Editing a nanobody against ribosomal protein uS10

The target is small ribosomal subunit protein uS10 from jawed vertebrates: MAFKDSGKTPVEPEVAIHRIRITLTSRNVKSLEKVCADLIRGAKEKNLKVKGPVRMPTKTLRITTRKTPCGEGSKTWDRFQMRIHKRLIDLHSPSEIVKQITSISIEPGVEVEVTIADA

The starting nanobody is: QVQLVESGGGSVQPGESLRLSCQASGRNFRMGIMAWYRQAPGKQRELVARINSDGSPEYGDSAWGRFTISRDNTRNTVYLQMTSLNVEDTAVYYCNGNVTRGYNDLHYRVYWGRGTQVTVSS

In silico complex, binder last:
Amino acid sequence: MAFKDSGKTPVEPEVAIHRIRITLTSRNVKSLEKVCADLIRGAKEKNLKVKGPVRMPTKTLRITTRKTPCGEGSKTWDRFQMRIHKRLIDLHSPSEIVKQITSISIEPGVEVEVTIADA
Amino acid sequence: QVQLVESGGGSVQPGESLRLSCQASGRNFRMGIMAWYRQAPGKQRELVARINSDGSPEYGDSAWGRFTISRDNTRNTVYLQMTSLNVEDTAVYYCNGNVTRGYNDLHYRVYWGRGTQVTVSS
């Protein structure tokens, strides 16, 4: 009794199913969470298997700039910290479907990169 | 990296036409599914038109019958021809798309342009 599934009628369309990782980054955690939720909802509407979102370590950027145009000889530097939040979503899907999902649910300010493992 | 740059926005009177352009610039890339969205003040961003890689278009409710999306892959440009404009079309129009980088069509990033203002007023 092996793994085989003889006698079943397979789906005739040969659409390649890929392991797909969607990487989302944003400075705005609320926008990031909204986009993640929208992507997961879209994937579930397409009957896709979805894992995530997985929270990745937040990256902190430090920016130093002049505070005023006319410093008077004392130090007038501003230091800002910027946090970049990152999430991963994994799914198995035809690439065309993922392109549709990511086109519908993405906001400005949320960067999206889709990487597709081998077919 | 790849950048999407919109152009062609401006102020027009009701009934007039505008043509928006979105040019993708960069190296070793191809445009995938491209789209125009718009956001009027106080409203949510909405899809105006989408064009698939094969050139087949899809239109949002607000654009039906008045706008035409097209693409020129040789120039890496997507166009939105808007006709019969009215005041309700006043918004910032954004180009959006997935762009495949390098040699592998299976890897892409989603890009947004900065937007171009369209104002329809008399």

The site spans a target helix (around K99, T102 and S103), a loop (I106 to P108) and a strand (V112 to I116). The nanobody's CDR3 pairs with that strand through the backbones of L106, Y108 and V110, while framework W112 rests on the loop. Numbering is sequential along each chain, not an antibody scheme, and residues are the nanobody's unless marked as the target's. All structures and binding effects here are computed from models, not measured. Each mutant is compared with its parent, the best design so far.

The first mutant is V110I, at a valine that pairs with and leans on target V112. Introducing it is predicted to leave binding intact. Isoleucine also reaches target T102, but some contacts with target K99 disappear, and the parent stays.

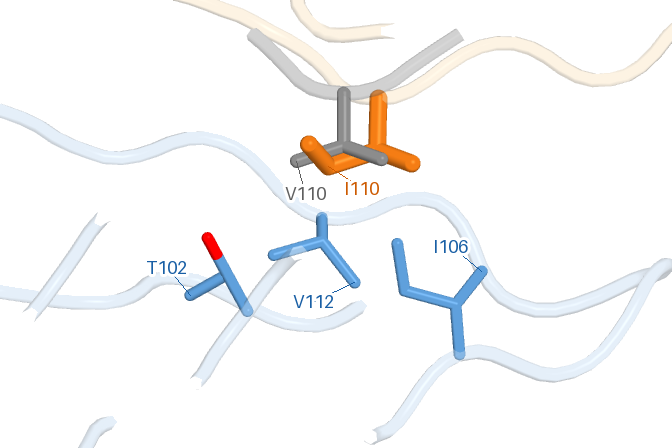
V110I beside target T102, I106 and V112, with the old side chain gray, the new one orange and target residues blue. In every panel, a dashed line is a polar contact in that particular model; a bond that most other predictions lack is treated as absent in the text.

N96S+N98Y changes two CDR3 asparagines: N96 grazes target S103, and N98 lies against target K99. The predicted outcome is a loss of binding. No reliable pose emerges, though one guess is that tyrosine crowds the helix.

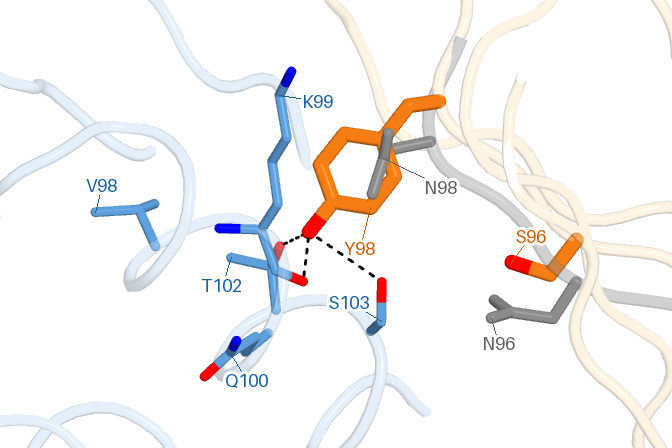
N96S+N98Y with target V98, K99, Q100, T102 and S103.

In L106F+H107F, the old leucine touches target H18 and I116, and the histidine touches target T115 and I116. This variant is expected to bind less tightly than the parent. The model cannot place it with confidence, and neither ring can be blamed separately.

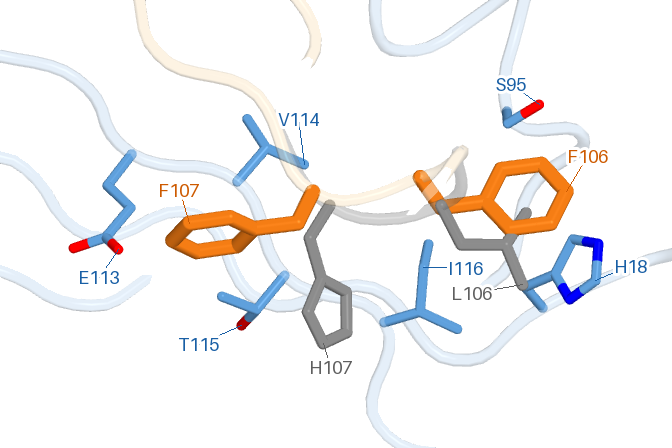
L106F+H107F with target H18, S95 and E113 to I116.

R50V+Y108E replaces a CDR2 arginine that skims target S103 and I104, and a tyrosine that lies against target K99 and V114 and hydrogen bonds to target T102. Here, predicted binding gets worse. The pose is uncertain, but glutamate seems a poor substitute for a ring bridging helix and strand.

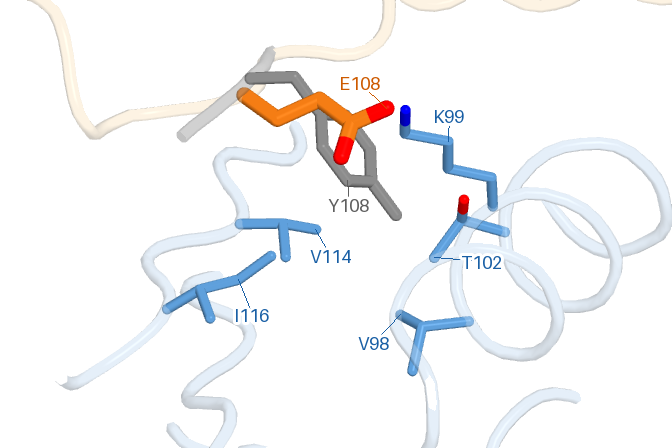
Y108E laid onto the parent's pose, with target V98, K99, T102, V114 and I116.

N98F changes only the asparagine resting on target K99. Relative to the parent, it makes the modelled interaction weaker. There is no dependable pose, but together with the tyrosine mutant it suggests that aromatics fit poorly here.

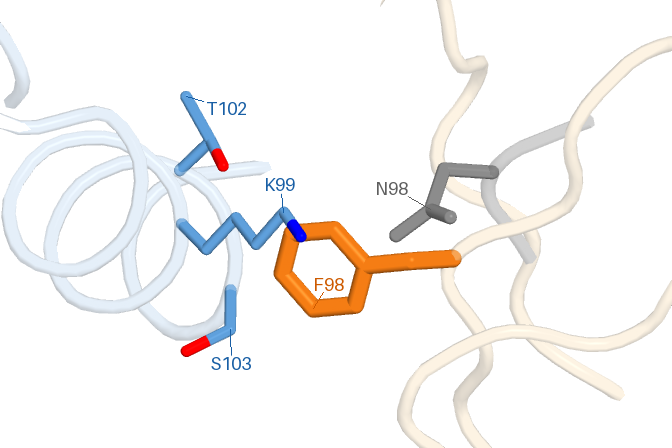
N98F with target K99, T102 and S103.

N98Q lengthens that same side chain beside target K99 by one methylene. Introducing it is predicted to raise binding greatly, and this becomes the parent. Glutamine hydrogen bonds to target T102 and the backbone of target K99, probably because its amide reaches further. Y108 gives up its own bond to that backbone, while I33 gains contact with target S103, and Y37 with target I106.

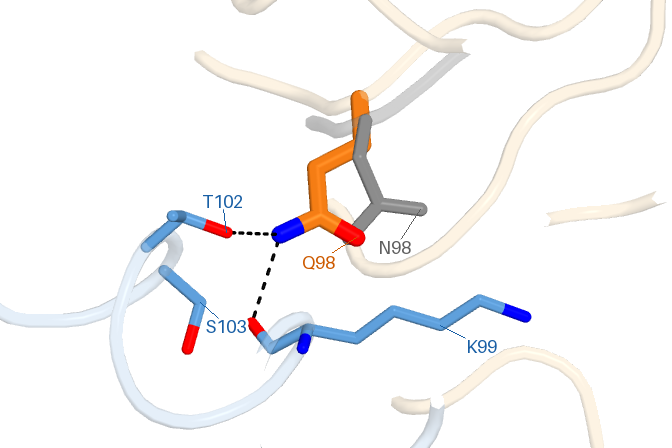
N98Q with target K99, T102 and S103.

S53E+L106N alters a CDR2 serine with no lasting contact and the leucine now lying against target H18, S95 and I116. The computed outcome is a gain in binding, so both edits carry forward. E53 forms a salt bridge with target K99, which may outweigh repulsion from nearby target E96. N106 sheds the leucine's packing but pairs with the backbone of target I116. Neither edit is tested alone.

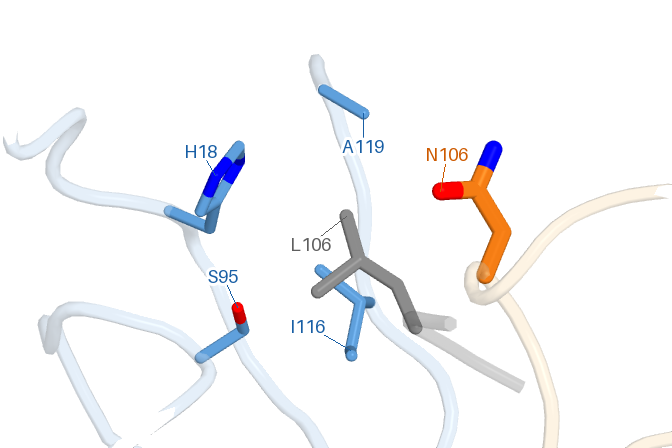
L106N with target H18, S95, I116 and A119.

Next is N106Y, where the asparagine offers just that backbone bond to target I116. Taken alone, this variant is predicted to bind less tightly than the parent. Yet tyrosine touches target H18, S95 and I116, and hydrogen bonds to that histidine. Its backbone pairing shifts to target T115, so a disturbed strand might cost more than the added contacts repay.

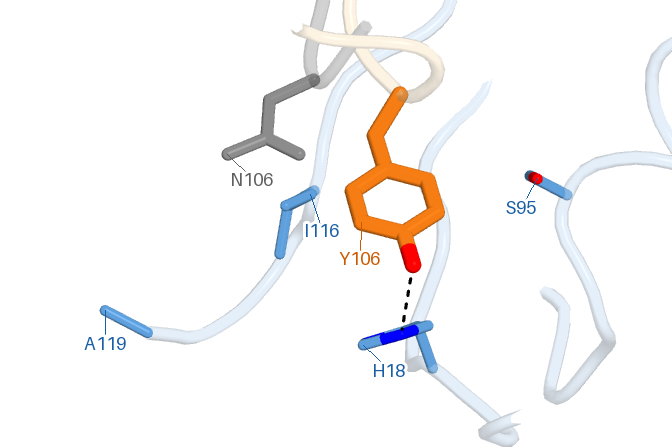
N106Y with target H18, S95, I116 and A119.

E53Q+V110F edits the glutamate paired with target K99 and the valine on target V112. With these two, modelled binding gets much worse. The salt bridge vanishes, and although F110 adds contact with target T102, S103 and I106, Q98 loses its hydrogen bonds. Lost charge and crowding could both contribute.

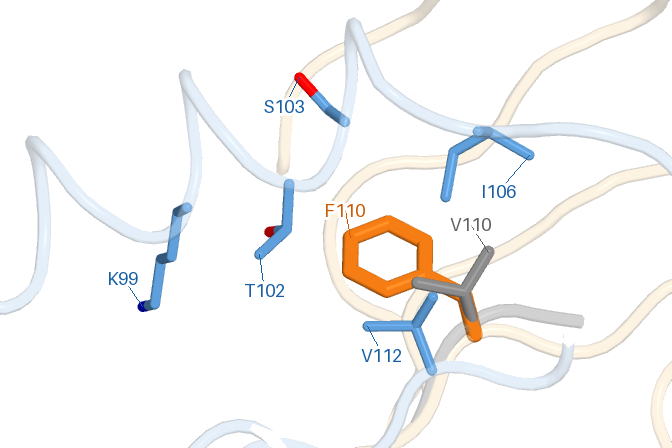
V110F with target K99, T102, S103, I106 and V112.

H107T+V110I changes a histidine, now hydrogen bonded to target E113, and the valine on target V112. The pair makes the predicted interaction neither stronger nor weaker, and is not kept. Threonine touches target E113 without the bond, while I110 reaches target I106 and W112 bonds to that residue's backbone. Gains and losses may cancel.

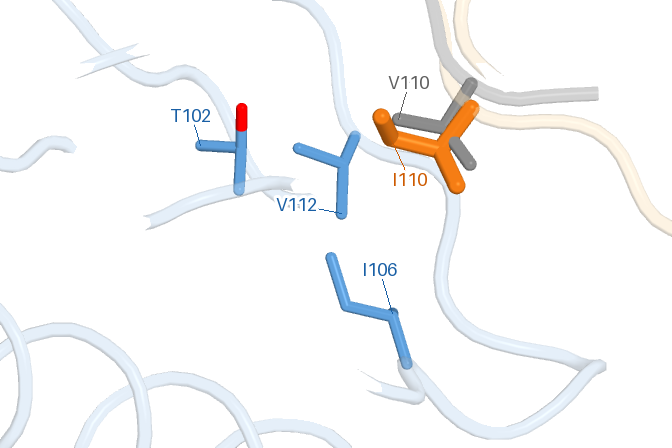
V110I with target T102, I106 and V112.

H107T+Y108F edits the residues that hydrogen bond to target E113 and T102, respectively. Introducing both is expected to lower binding. F108 keeps the ring's packing and adds target I116, but cannot bond to target T102. Since H107T is tolerated in the previous mutant, the missing tyrosine hydroxyl is the likelier cause.

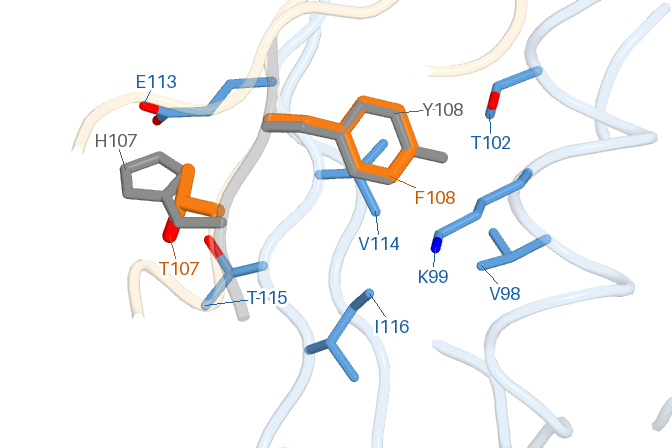
H107T+Y108F with target V98, K99, T102 and E113 to I116.

F29S+P57A changes CDR1 and CDR2 residues that have no consistent target contact. The predicted outcome is no real change in binding, and the parent stays. The replacements do not engage the target either, which presumably explains it.

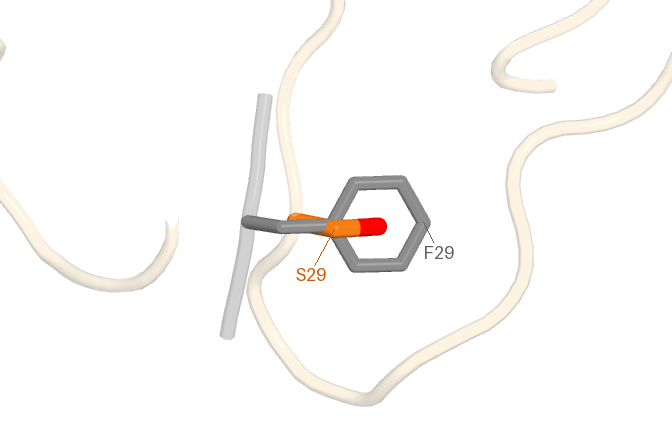
F29S, with no target residue near enough to draw.

N104E+V110I combines an edit at a CDR3 position lacking a regular partner with the swap beside target V112. By prediction, this variant may well bind less tightly than the parent. E104 finds no partner either, I110 adds target T102 and I106, and Y37 leaves target I106. The contacts offer no clear explanation.

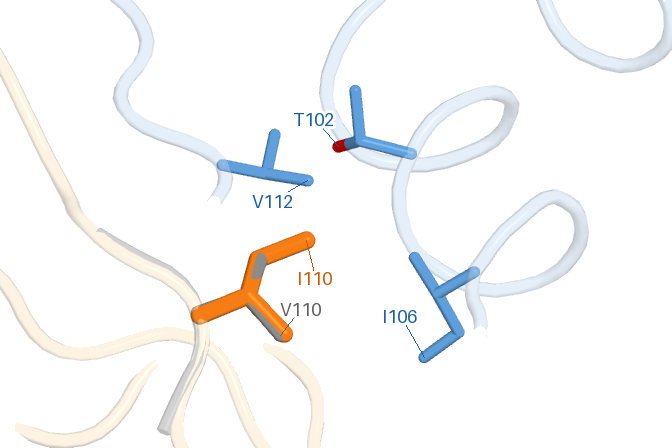
V110I with target T102, I106 and V112.

Y108R replaces the tyrosine spanning target K99, T102 and V114. Relative to the parent, it makes the computed interaction far weaker. No trustworthy pose results, but arginine lacks the ring and would put positive charge near target K99, both plausible costs.

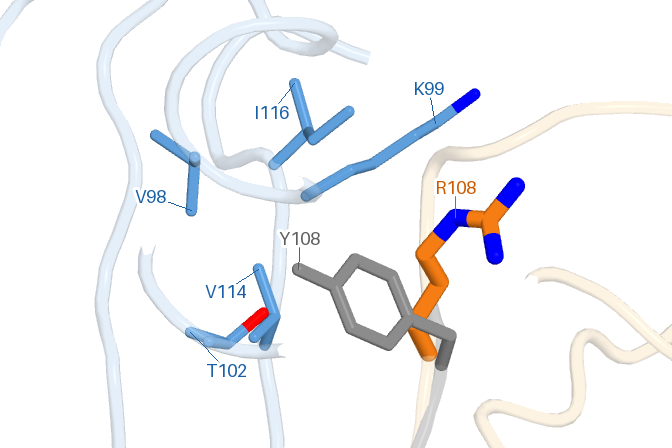
Y108R with target V98, K99, T102, V114 and I116.

V110I now returns by itself, again at the contact with target V112. Introducing it is predicted to leave binding intact, so valine stays. Extra contact with target T102 and I106 apparently buys little. This also points to N104E as the likelier liability in N104E+V110I.

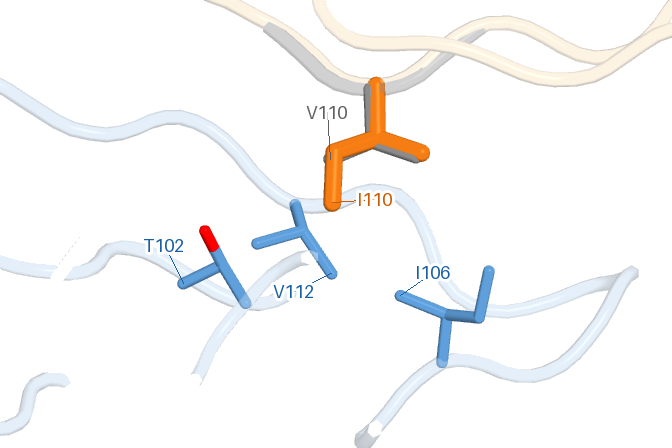
V110I with target T102, I106 and V112.

R50S+Y108H removes an arginine now bonded to the backbone of target S103, along with the tyrosine between helix and strand. For this pair, predicted binding gets much worse. The pose is unresolved, but serine probably cannot reach that backbone, and histidine may fall short of target T102.

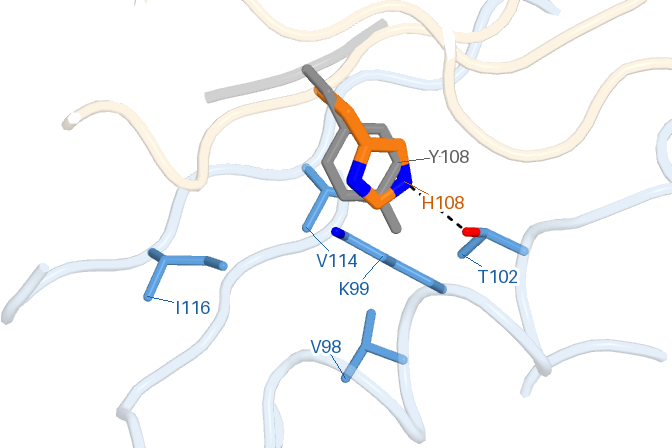
Y108H with target V98, K99, T102, V114 and I116.

Q98T+R109L changes the glutamine bonded to target K99 and T102, and the arginine that forms a salt bridge with target E113. Together they make the modelled interaction far weaker, with no convincing pose. Threonine is likely too short and leucine has no charge, though their effects cannot be separated.

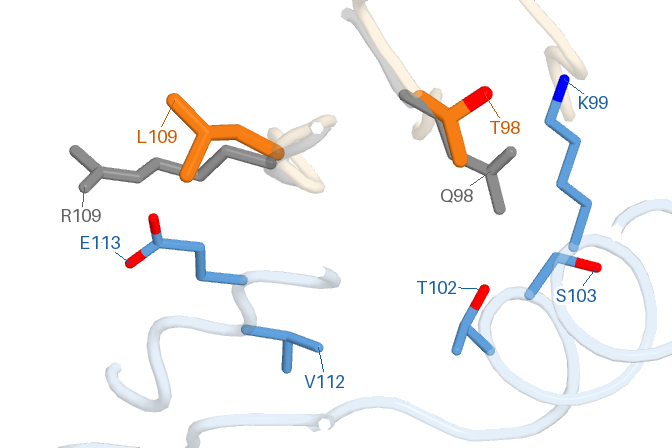
Q98T+R109L with target K99, T102, S103, V112 and E113.

The best design overall is S53E+N98Q+L106N, which has a confidently modelled interface and is predicted to bind far better than the start: QVQLVESGGGSVQPGESLRLSCQASGRNFRMGIMAWYRQAPGKQRELVARINEDGSPEYGDSAWGRFTISRDNTRNTVYLQMTSLNVEDTAVYYCNGQVTRGYNDNHYRVYWGRGTQVTVSS

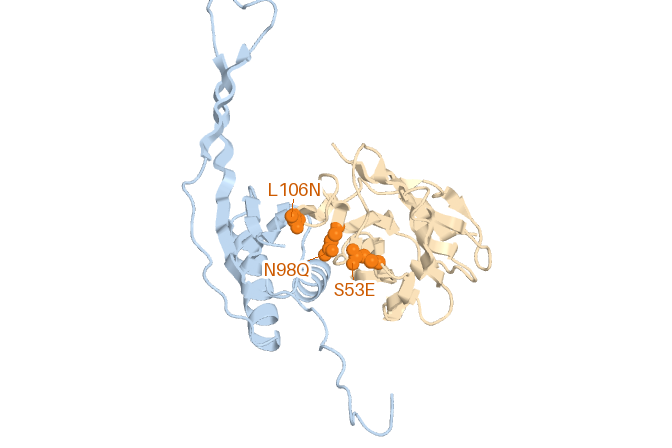
The final complex, with the target pale blue, the nanobody pale orange and side chains that differ from the start as orange spheres.

For this target, the predictions favor a CDR3 that pairs with the strand through positions 106, 108 and 110 while hydrogen bonding to the helix. The clearest preferences are glutamine at 98 and tyrosine at 108, both reaching target T102. Around them, the best design matches charges, with E53 and D105 against target K99 and R109 against target E113. R50 bonds to the helix backbone, and I33, Y37, R45 and W112 supply packing, though those four are never varied.

Position 110 accepts valine or isoleucine, and 106 does better with asparagine than tyrosine. The predictions disfavor aromatics at 98 and 106, and replacing Y108. Judging only from paired edits, they also argue against phenylalanine at 110, glutamate at 104 and removing the salt bridges. Added contact does not reliably improve predicted binding, particularly when it displaces existing hydrogen bonds.